Nanobody variants against a phage tail assembly chaperone

The target is a phage tail assembly chaperone from Pseudomonadota, or possibly one domain of it. The site is a mostly helical surface mixing hydrophobic and charged side chains.

Target sequence: MNYKSLLKPNSAPTEIPALGQKVFVRRLSSTELDDYLKAIDRETDNDKLNVLGIELFLGALVNEDGSKPKKTDLPTVAELLAVHAPGDLKEAVMDVQRNSYGTLETARKN

Starting nanobody: QVQLQESGGGLVQPGGSLRLSCAASGTKIEFNVMGWYRQAPGKERELVASINPVGKIKYAESVEGRFTISRDNVKNTLYLQMNSLKPEDTAMYYCRDLISGSWGQGTQVTVSS

Predicted structure:
């Protein structure tokens, strides 16, 4: 058995509500989450913190079949900032993290 | 809204121990990445310890082996057990929910003879 096959992390996407519609997200890897936490730990500029969070959310989006969306099918950070309230963007960023830690459904019910 | 309230700071001699507590409301610490930070005068704030929802714990190198992060999910309270305290550990200690970004108001720890 070649256990390097475990490096193919194609788990089924999760459908969540975000920013007024239903989207599909993957679970972010341990390295992706740790890198994000390091980046926000060192950053003091609120505008840059918001950008880092929205980039994390966008990086978690997948098609329903789990494939990577075409770049032309994704909005930019600037486009999202232009149309969505700060609280809605923050909730989307929090939800992709909680989905990745396996706590999203429990956090939403409580 | 997330609210975090630290307690348990104080004055202690070198080699002594303290246990800090962080009572949380508006969030369940069990489902979030929780951390302790500290800031000494004239220095940048630094991460001391964190615990994620699956129980993965990280420590700053300077405190590893001396400090222990833990949580009580029933009381919704985060703890930092601080043993073998050194003058270098003197700082304001803050609790943080790293997913929401919320901070507590801090509790002072002073290690002095």
């Amino acid at each position: 058995m070649n256990y390097k096959s475990l490096l193919k992390p194609n788990s089924a996407p999760t459908e969540i509500p975000a920013l007024g519609q239903k989207v599909f997200v993957r679970r972010l890897s341990s390295t992706e989450l740790d890198d994000y936490l390091k980046a926000i730990d060192r950053e003091t500029d609120n505008d840059k913190l918001n950008v880092l969070g929205i980039e994390l959310f966008l990086g978690a989006l997948v098609n329903e079949d789990g494939s990577k969306p075409k770049k032309t099918d994704l909005p930019t950070v600037a486009e999202l900032l232009a149309v969505h309230a700060p609280g809605d963007l923050k909730e989307a960023v929090m939800d992709v993290q909680r989905n990745s830690y396996g706590t999203l459904e429990t956090a939403r019910k409580n | 809204q997330v609210q975090l309230q630290e307690s348990g700071g104080g004055l202690v001699q070198p080699g002594g121990s303290l246990r800090l507590s962080c009572a949380a409301s508006g969030t369940k610490i069990e489902f979030n990445v929780m951390g302790w930070y500290r800031q000494a005068p004239g220095k940048e704030r630094e991460l001391v310890a964190s615990i994620n929802p699956v129980g993965k714990i990280k420590y700053a190198e300077s405190v590893e082996g001396r400090f222990t992060i833990s949580r009580d999910n029933v009381k919704n309270t985060l703890y930092l057990q601080m043993n073998s305290l050194k003058p270098e550990d003197t700082a304001m200690y803050y609790c943080r929910d790293l997913i929401s970004g919320s901070w507590g108001q801090g509790t002072q720890v002073t290690v002095s003879s």

All structures and binding effects here are model predictions, not experimental findings. Numbering is sequential along each chain rather than by an antibody scheme. Mutations are always in the binder, and each variant is compared with its parent, the best design so far.

1. Q: What happens with K58F in CDR2 and R96Y and S100Y in CDR3? A: Predicted binding is greatly reduced, and no reliable pose emerges. In the parent, Lys58 forms a salt bridge with target Asp34, Arg96 grazes target Asp41, and Ser100 meets target Lys90 and Met94. Lost charge or added aromatic bulk could be responsible.

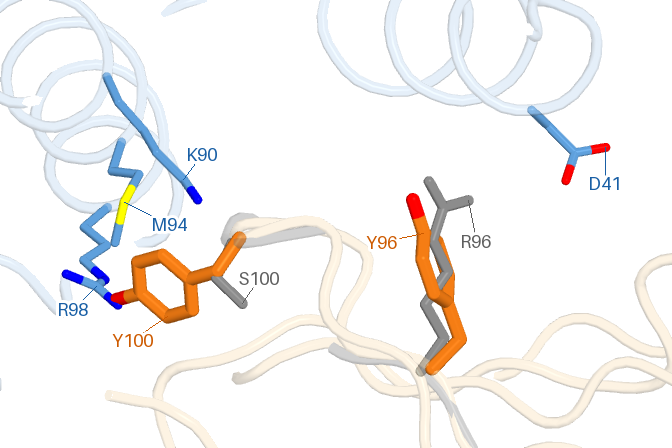
S100Y and R96Y laid onto the parent's pose near target Asp41, Lys90 and Met94, with old side chains gray, new ones orange and target residues blue. In every panel, a dashed line is a polar contact in that particular model; some don't hold up in repeat predictions, and the text doesn't count them.

2. Q: How does I99F in CDR3 fare? A: It reduces predicted binding. Phe99 keeps the isoleucine's packing against target Met94, Gln97 and Tyr101, adding contact with Arg98 and a backbone hydrogen bond to Gln97. Other hydrogen bonds form, but binder Phe31 loses its bond to target Thr103. The ring may shift the fit unfavorably despite touching more.

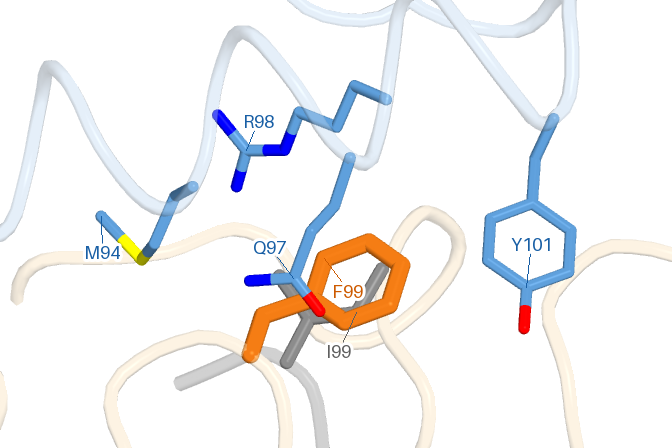
I99F with target Met94, Gln97, Arg98 and Tyr101.

3. Q: What follows from N52D in CDR2 with R96Q and I99G in CDR3? A: Predicted binding is sharply reduced, with no dependable placement. Gly99 lacks the side chain that packs against target Met94, Gln97 and Tyr101, while Asp52 adds charge where asparagine meets that tyrosine. Either could hurt, as could losing binder Arg96.

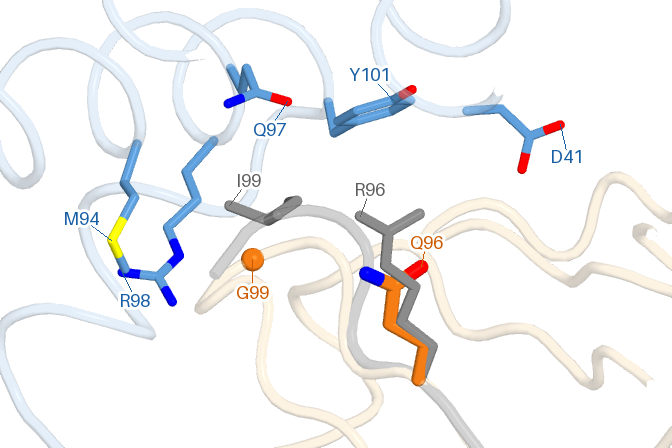
I99G and R96Q laid onto the parent's pose near target Asp41, Met94, Gln97 and Tyr101.

4. Q: What do F31H and N32H in CDR1 do alongside R96G? A: They leave predicted binding much reduced and the pose uncertain. The parent's Phe31 rests on target Thr103 and Thr106, and its Asn32 hydrogen-bonds to target Arg98. Histidines may suit these spots poorly, or Gly96 may loosen CDR3.

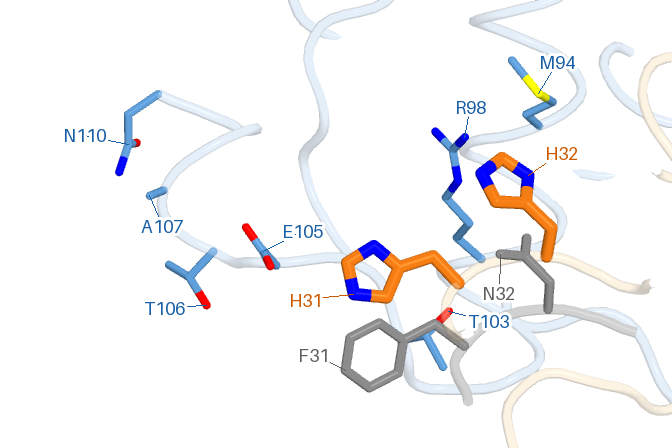
F31H and N32H with target Arg98, Thr103 and Thr106.

5. Q: What is the effect of P53V in CDR2? A: Predicted binding is greatly reduced, without a trustworthy pose. Pro53 packs against target Tyr101 and Thr103. Valine is similarly small and nonpolar, so proline's ring shape or its restraint on the backbone probably matters.

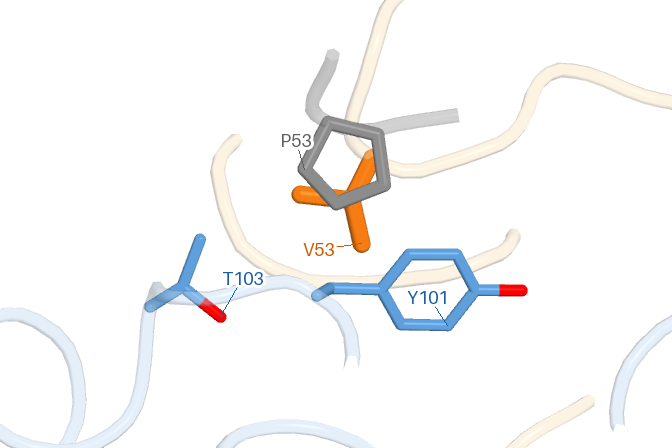
P53V with target Tyr101 and Thr103.

6. Q: How does F31L in CDR1 compare? A: Predicted binding is improved, and this variant becomes the parent. Leu31 keeps the backbone hydrogen bond to target Thr103 and the packing on Thr103 and Thr106, and also reaches Ala107. A smaller aliphatic side chain seems to fit these small residues better than a flat ring.

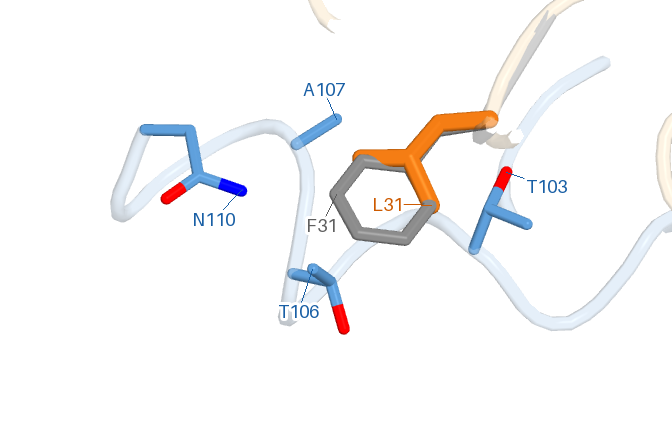
F31L with target Thr103, Thr106 and Ala107.

7. Q: What does K56V in CDR2 do? A: Predicted binding is essentially unchanged, so the parent stays. The salt bridge to target Asp34 disappears, as does binder Leu31's hydrogen bond to target Thr103, while binder Val33 gains contact with target Leu37. This bridge appears dispensable, perhaps because binder Lys58 also pairs with Asp34.

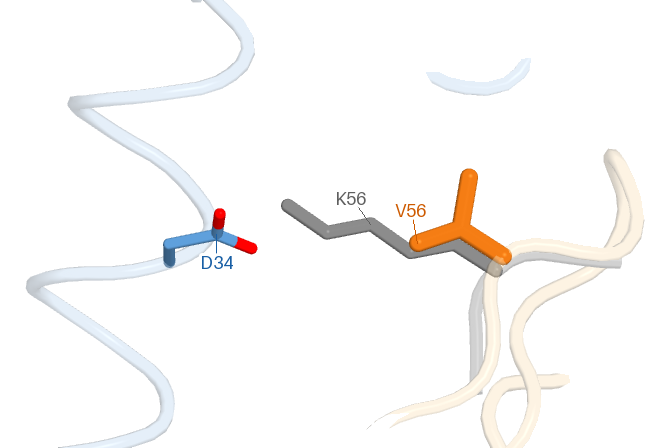
K56V with target Asp34.

8. Q: What comes of combining P53L with L98H and I99L in CDR3? A: The result is greatly reduced predicted binding and an unresolved pose. The parent's Pro53 and Ile99 both touch target Tyr101, and its Leu98 meets target Leu37. Losing the proline is a plausible cause given variant 5, though polar His98 may contribute.

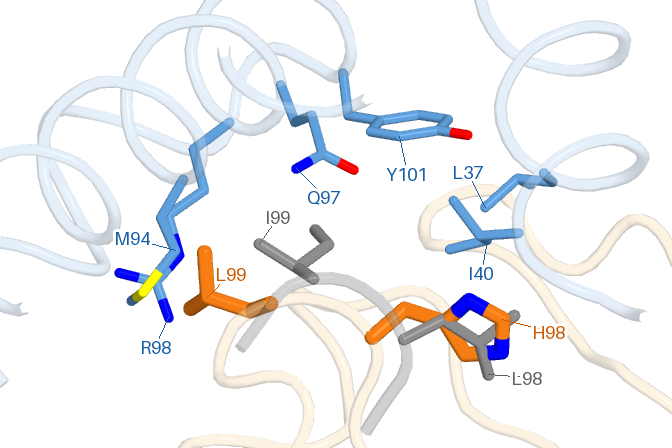
I99L and L98H laid onto the parent's pose near target Leu37, Met94, Gln97 and Tyr101.

9. Q: How do K28I and N32S in CDR1 fare with I99F? A: Predicted binding is strongly reduced, and the complex cannot be placed reliably. In the parent, Lys28 lies against target Asn110, Asn32 skims target Arg98, and Ile99 packs around target Met94. I99F is unfavorable alone in variant 2, but may not explain the whole drop.

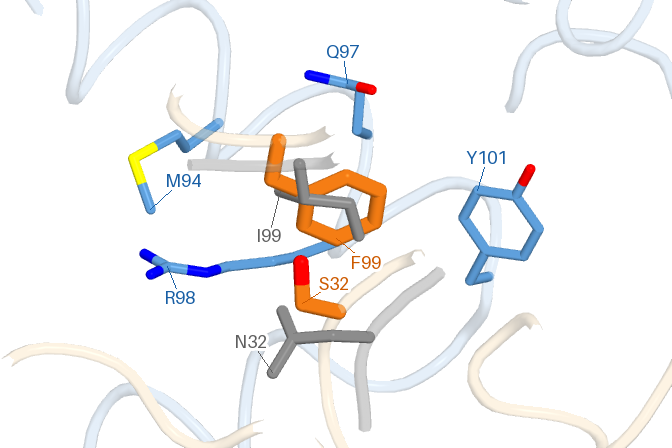
I99F and N32S with target Met94, Gln97, Arg98 and Tyr101.

10. Q: What happens with L31Y, K58Y and S100I, one in each CDR? A: Together they reduce predicted binding. Tyr31 keeps the leucine's contacts and adds a hydrogen bond to target Asn110, and Ile100 keeps the serine's. Tyr58, however, gives up the salt bridge to target Asp34. That loss or the return of a ring at position 31 may outweigh the new bond.

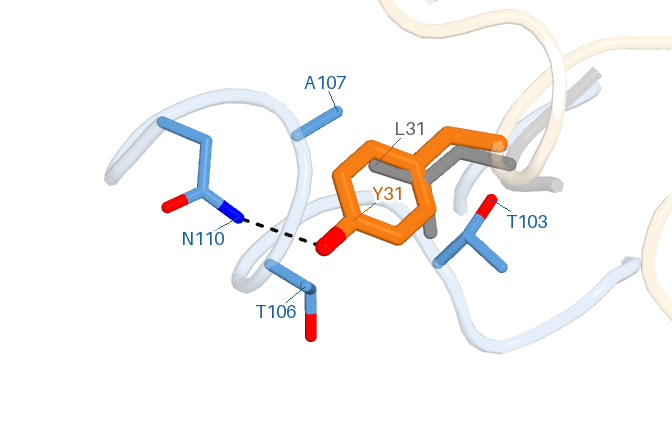
L31Y with target Thr103, Thr106, Ala107 and Asn110.

11. Q: What do E30R in CDR1, V54N in CDR2 and G101L in CDR3 do? A: Predicted binding is greatly improved, and all three are carried forward. None of the old residues has a steady target contact. Now Leu101 packs on target Ile40, while Arg30 and Asn54 brush target Glu105 and Tyr101, respectively. Binder Leu31 loses its Thr103 hydrogen bond and Ala107 contact, and binder Leu98 leaves Leu37. New hydrophobic packing and better charge matching may compensate, but no single mutation can be credited.

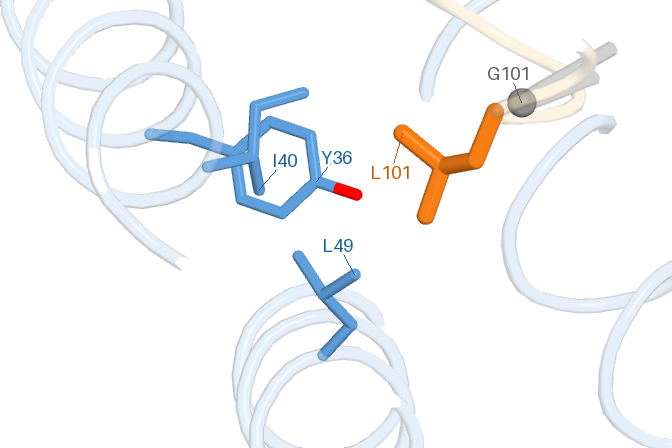
G101L with target Tyr36, Ile40 and Leu49.

12. Q: What is the outcome of P53G? A: Predicted binding is greatly reduced. Gly53 leaves target Thr103 and only grazes Tyr101. Farther away, binder Leu31 slips from Thr103 to Gly102, binder Tyr37 stops packing on target Asp41, and binder Lys58 loses its salt bridge. As with valine, the result suggests that proline helps position the wider interface.

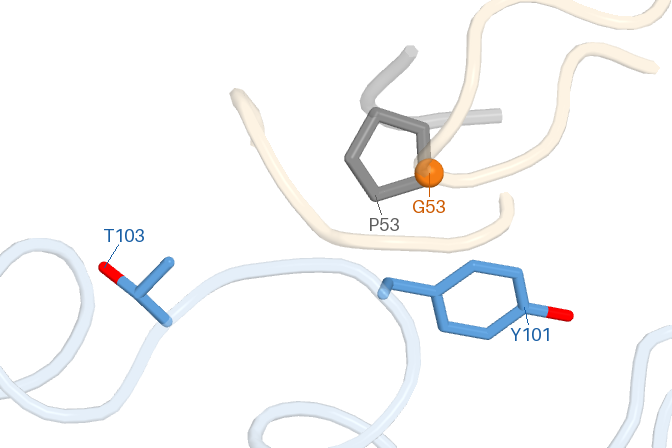
P53G with target Tyr101 and Thr103.

13. Q: How do K28L, N32S and S100T perform together? A: They improve predicted binding, giving a new parent. Leu28 packs on target Asn110, where this parent's lysine has no steady contact. Position 32 stays unengaged, and Thr100 keeps the serine's backbone hydrogen bond to target Lys90 and packing on Met94. Binder Leu31 regains target Ala107, framework Leu47 meets target Asp41, and binder Arg96 hydrogen-bonds to the backbone of target Ile40. The benefit may come from several small adjustments.

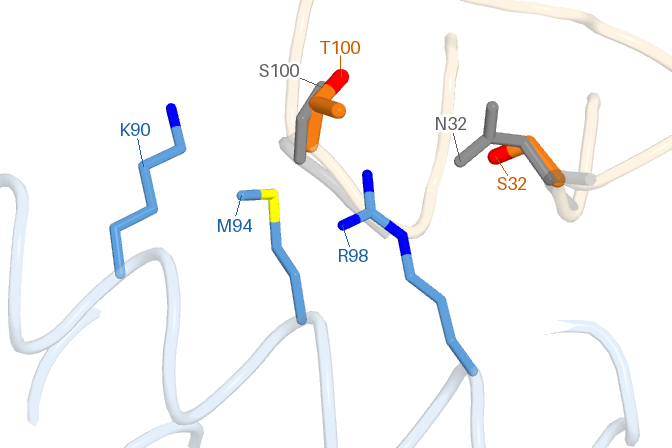
S100T and N32S with target Lys90, Met94 and Arg98.

14. Q: What does L28V in CDR1 change? A: It leaves predicted binding about the same, and Leu28 is retained. Valine still packs on target Asn110, although binder Leu47 loses touch with target Asp41. Either aliphatic side chain seems adequate here.

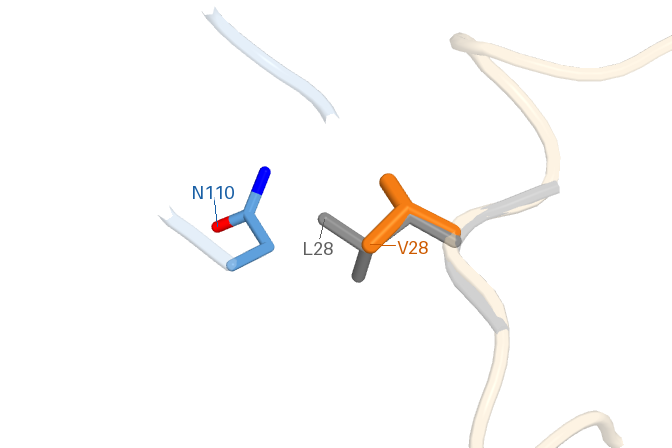
L28V with target Asn110.

15. Q: How does I99L fare on its own? A: Predicted binding is effectively unchanged, so Ile99 stays. Leu99 keeps target Met94 and Gln97 and trades Tyr101 for Arg98. The spot apparently accepts either isomer more readily than the larger phenylalanine.

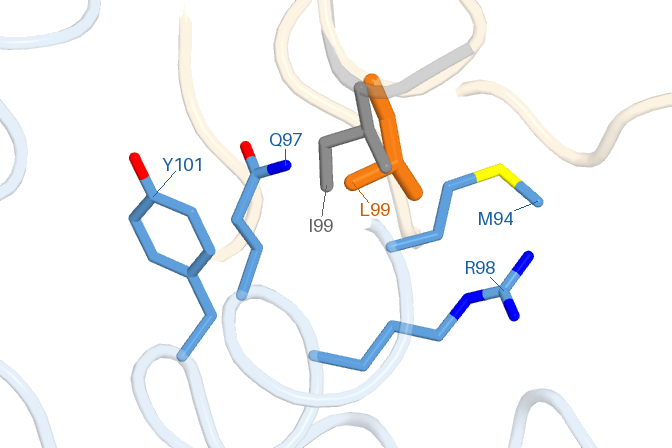
I99L with target Met94, Gln97, Arg98 and Tyr101.

16. Q: What follows from L31D, P53K and N54F? A: Predicted binding is heavily reduced, with no credible pose. Charges replace Leu31 and Pro53, which both pack around target Thr103, and phenylalanine replaces Asn54, which in this parent hydrogen-bonds to the backbone of target Tyr101. Losing the proline may be enough, but the effects cannot be separated.

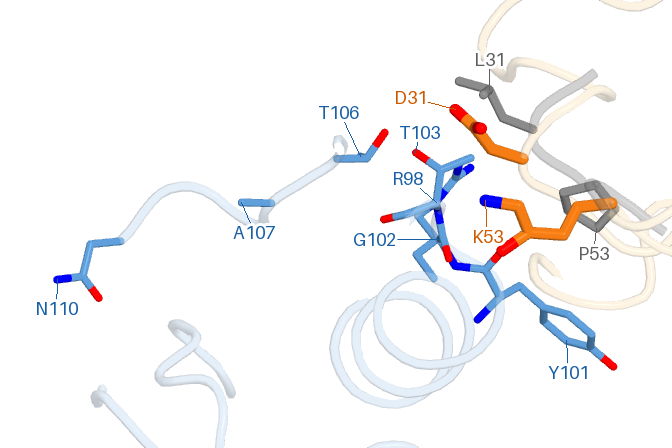
P53K and L31D with target Tyr101, Thr103, Thr106 and Ala107.

The best design is variant 13, carrying K28L, E30R, F31L, N32S, V54N, S100T and G101L. Its interface is modelled with confidence, and its predicted binding is greatly improved over the start.

Final nanobody: QVQLQESGGGLVQPGGSLRLSCAASGTLIRLSVMGWYRQAPGKERELVASINPNGKIKYAESVEGRFTISRDNVKNTLYLQMNSLKPEDTAMYYCRDLITLSWGQGTQVTVSS

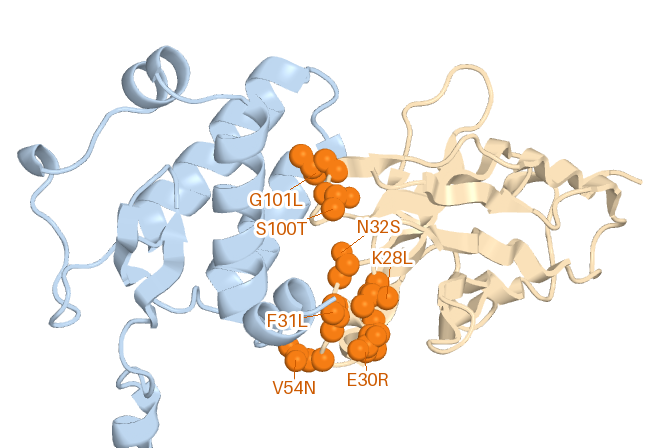
The final complex, with the target pale blue, the binder pale orange and side chains that differ from the start as orange spheres.

The predictions favor a binder that covers target Met94 through Asn110 with compact nonpolar side chains. They prefer proline at 53 against Tyr101 and Thr103, leucine at 31 against Thr103, Thr106 and Ala107, isoleucine or leucine at 99 against Met94 and Gln97, and leucine or valine at 28 against Asn110. Binder Val33, Asn52 and Asn54 also surround target Tyr101, while Thr100 bonds to target Lys90 through its backbone.

Across the site, binder Leu98 covers target Leu37 and Ile40, Arg96 bonds to the Ile40 backbone, and framework Tyr37 and Leu47 meet target Asp41. Target Asp34 pairs with binder Lys56 and Lys58, of which Lys56 appears expendable. Arg30, Asn54 and Leu101 are favored as a set, although Leu101's packing on Ile40 is not evident in the final model.

The predictions argue most clearly against replacing Pro53, and also against phenylalanine at 31 or 99. Replacing Arg96 or Lys58 looks risky, but is tested only in combinations. Extra contacts alone do not guarantee better predicted binding.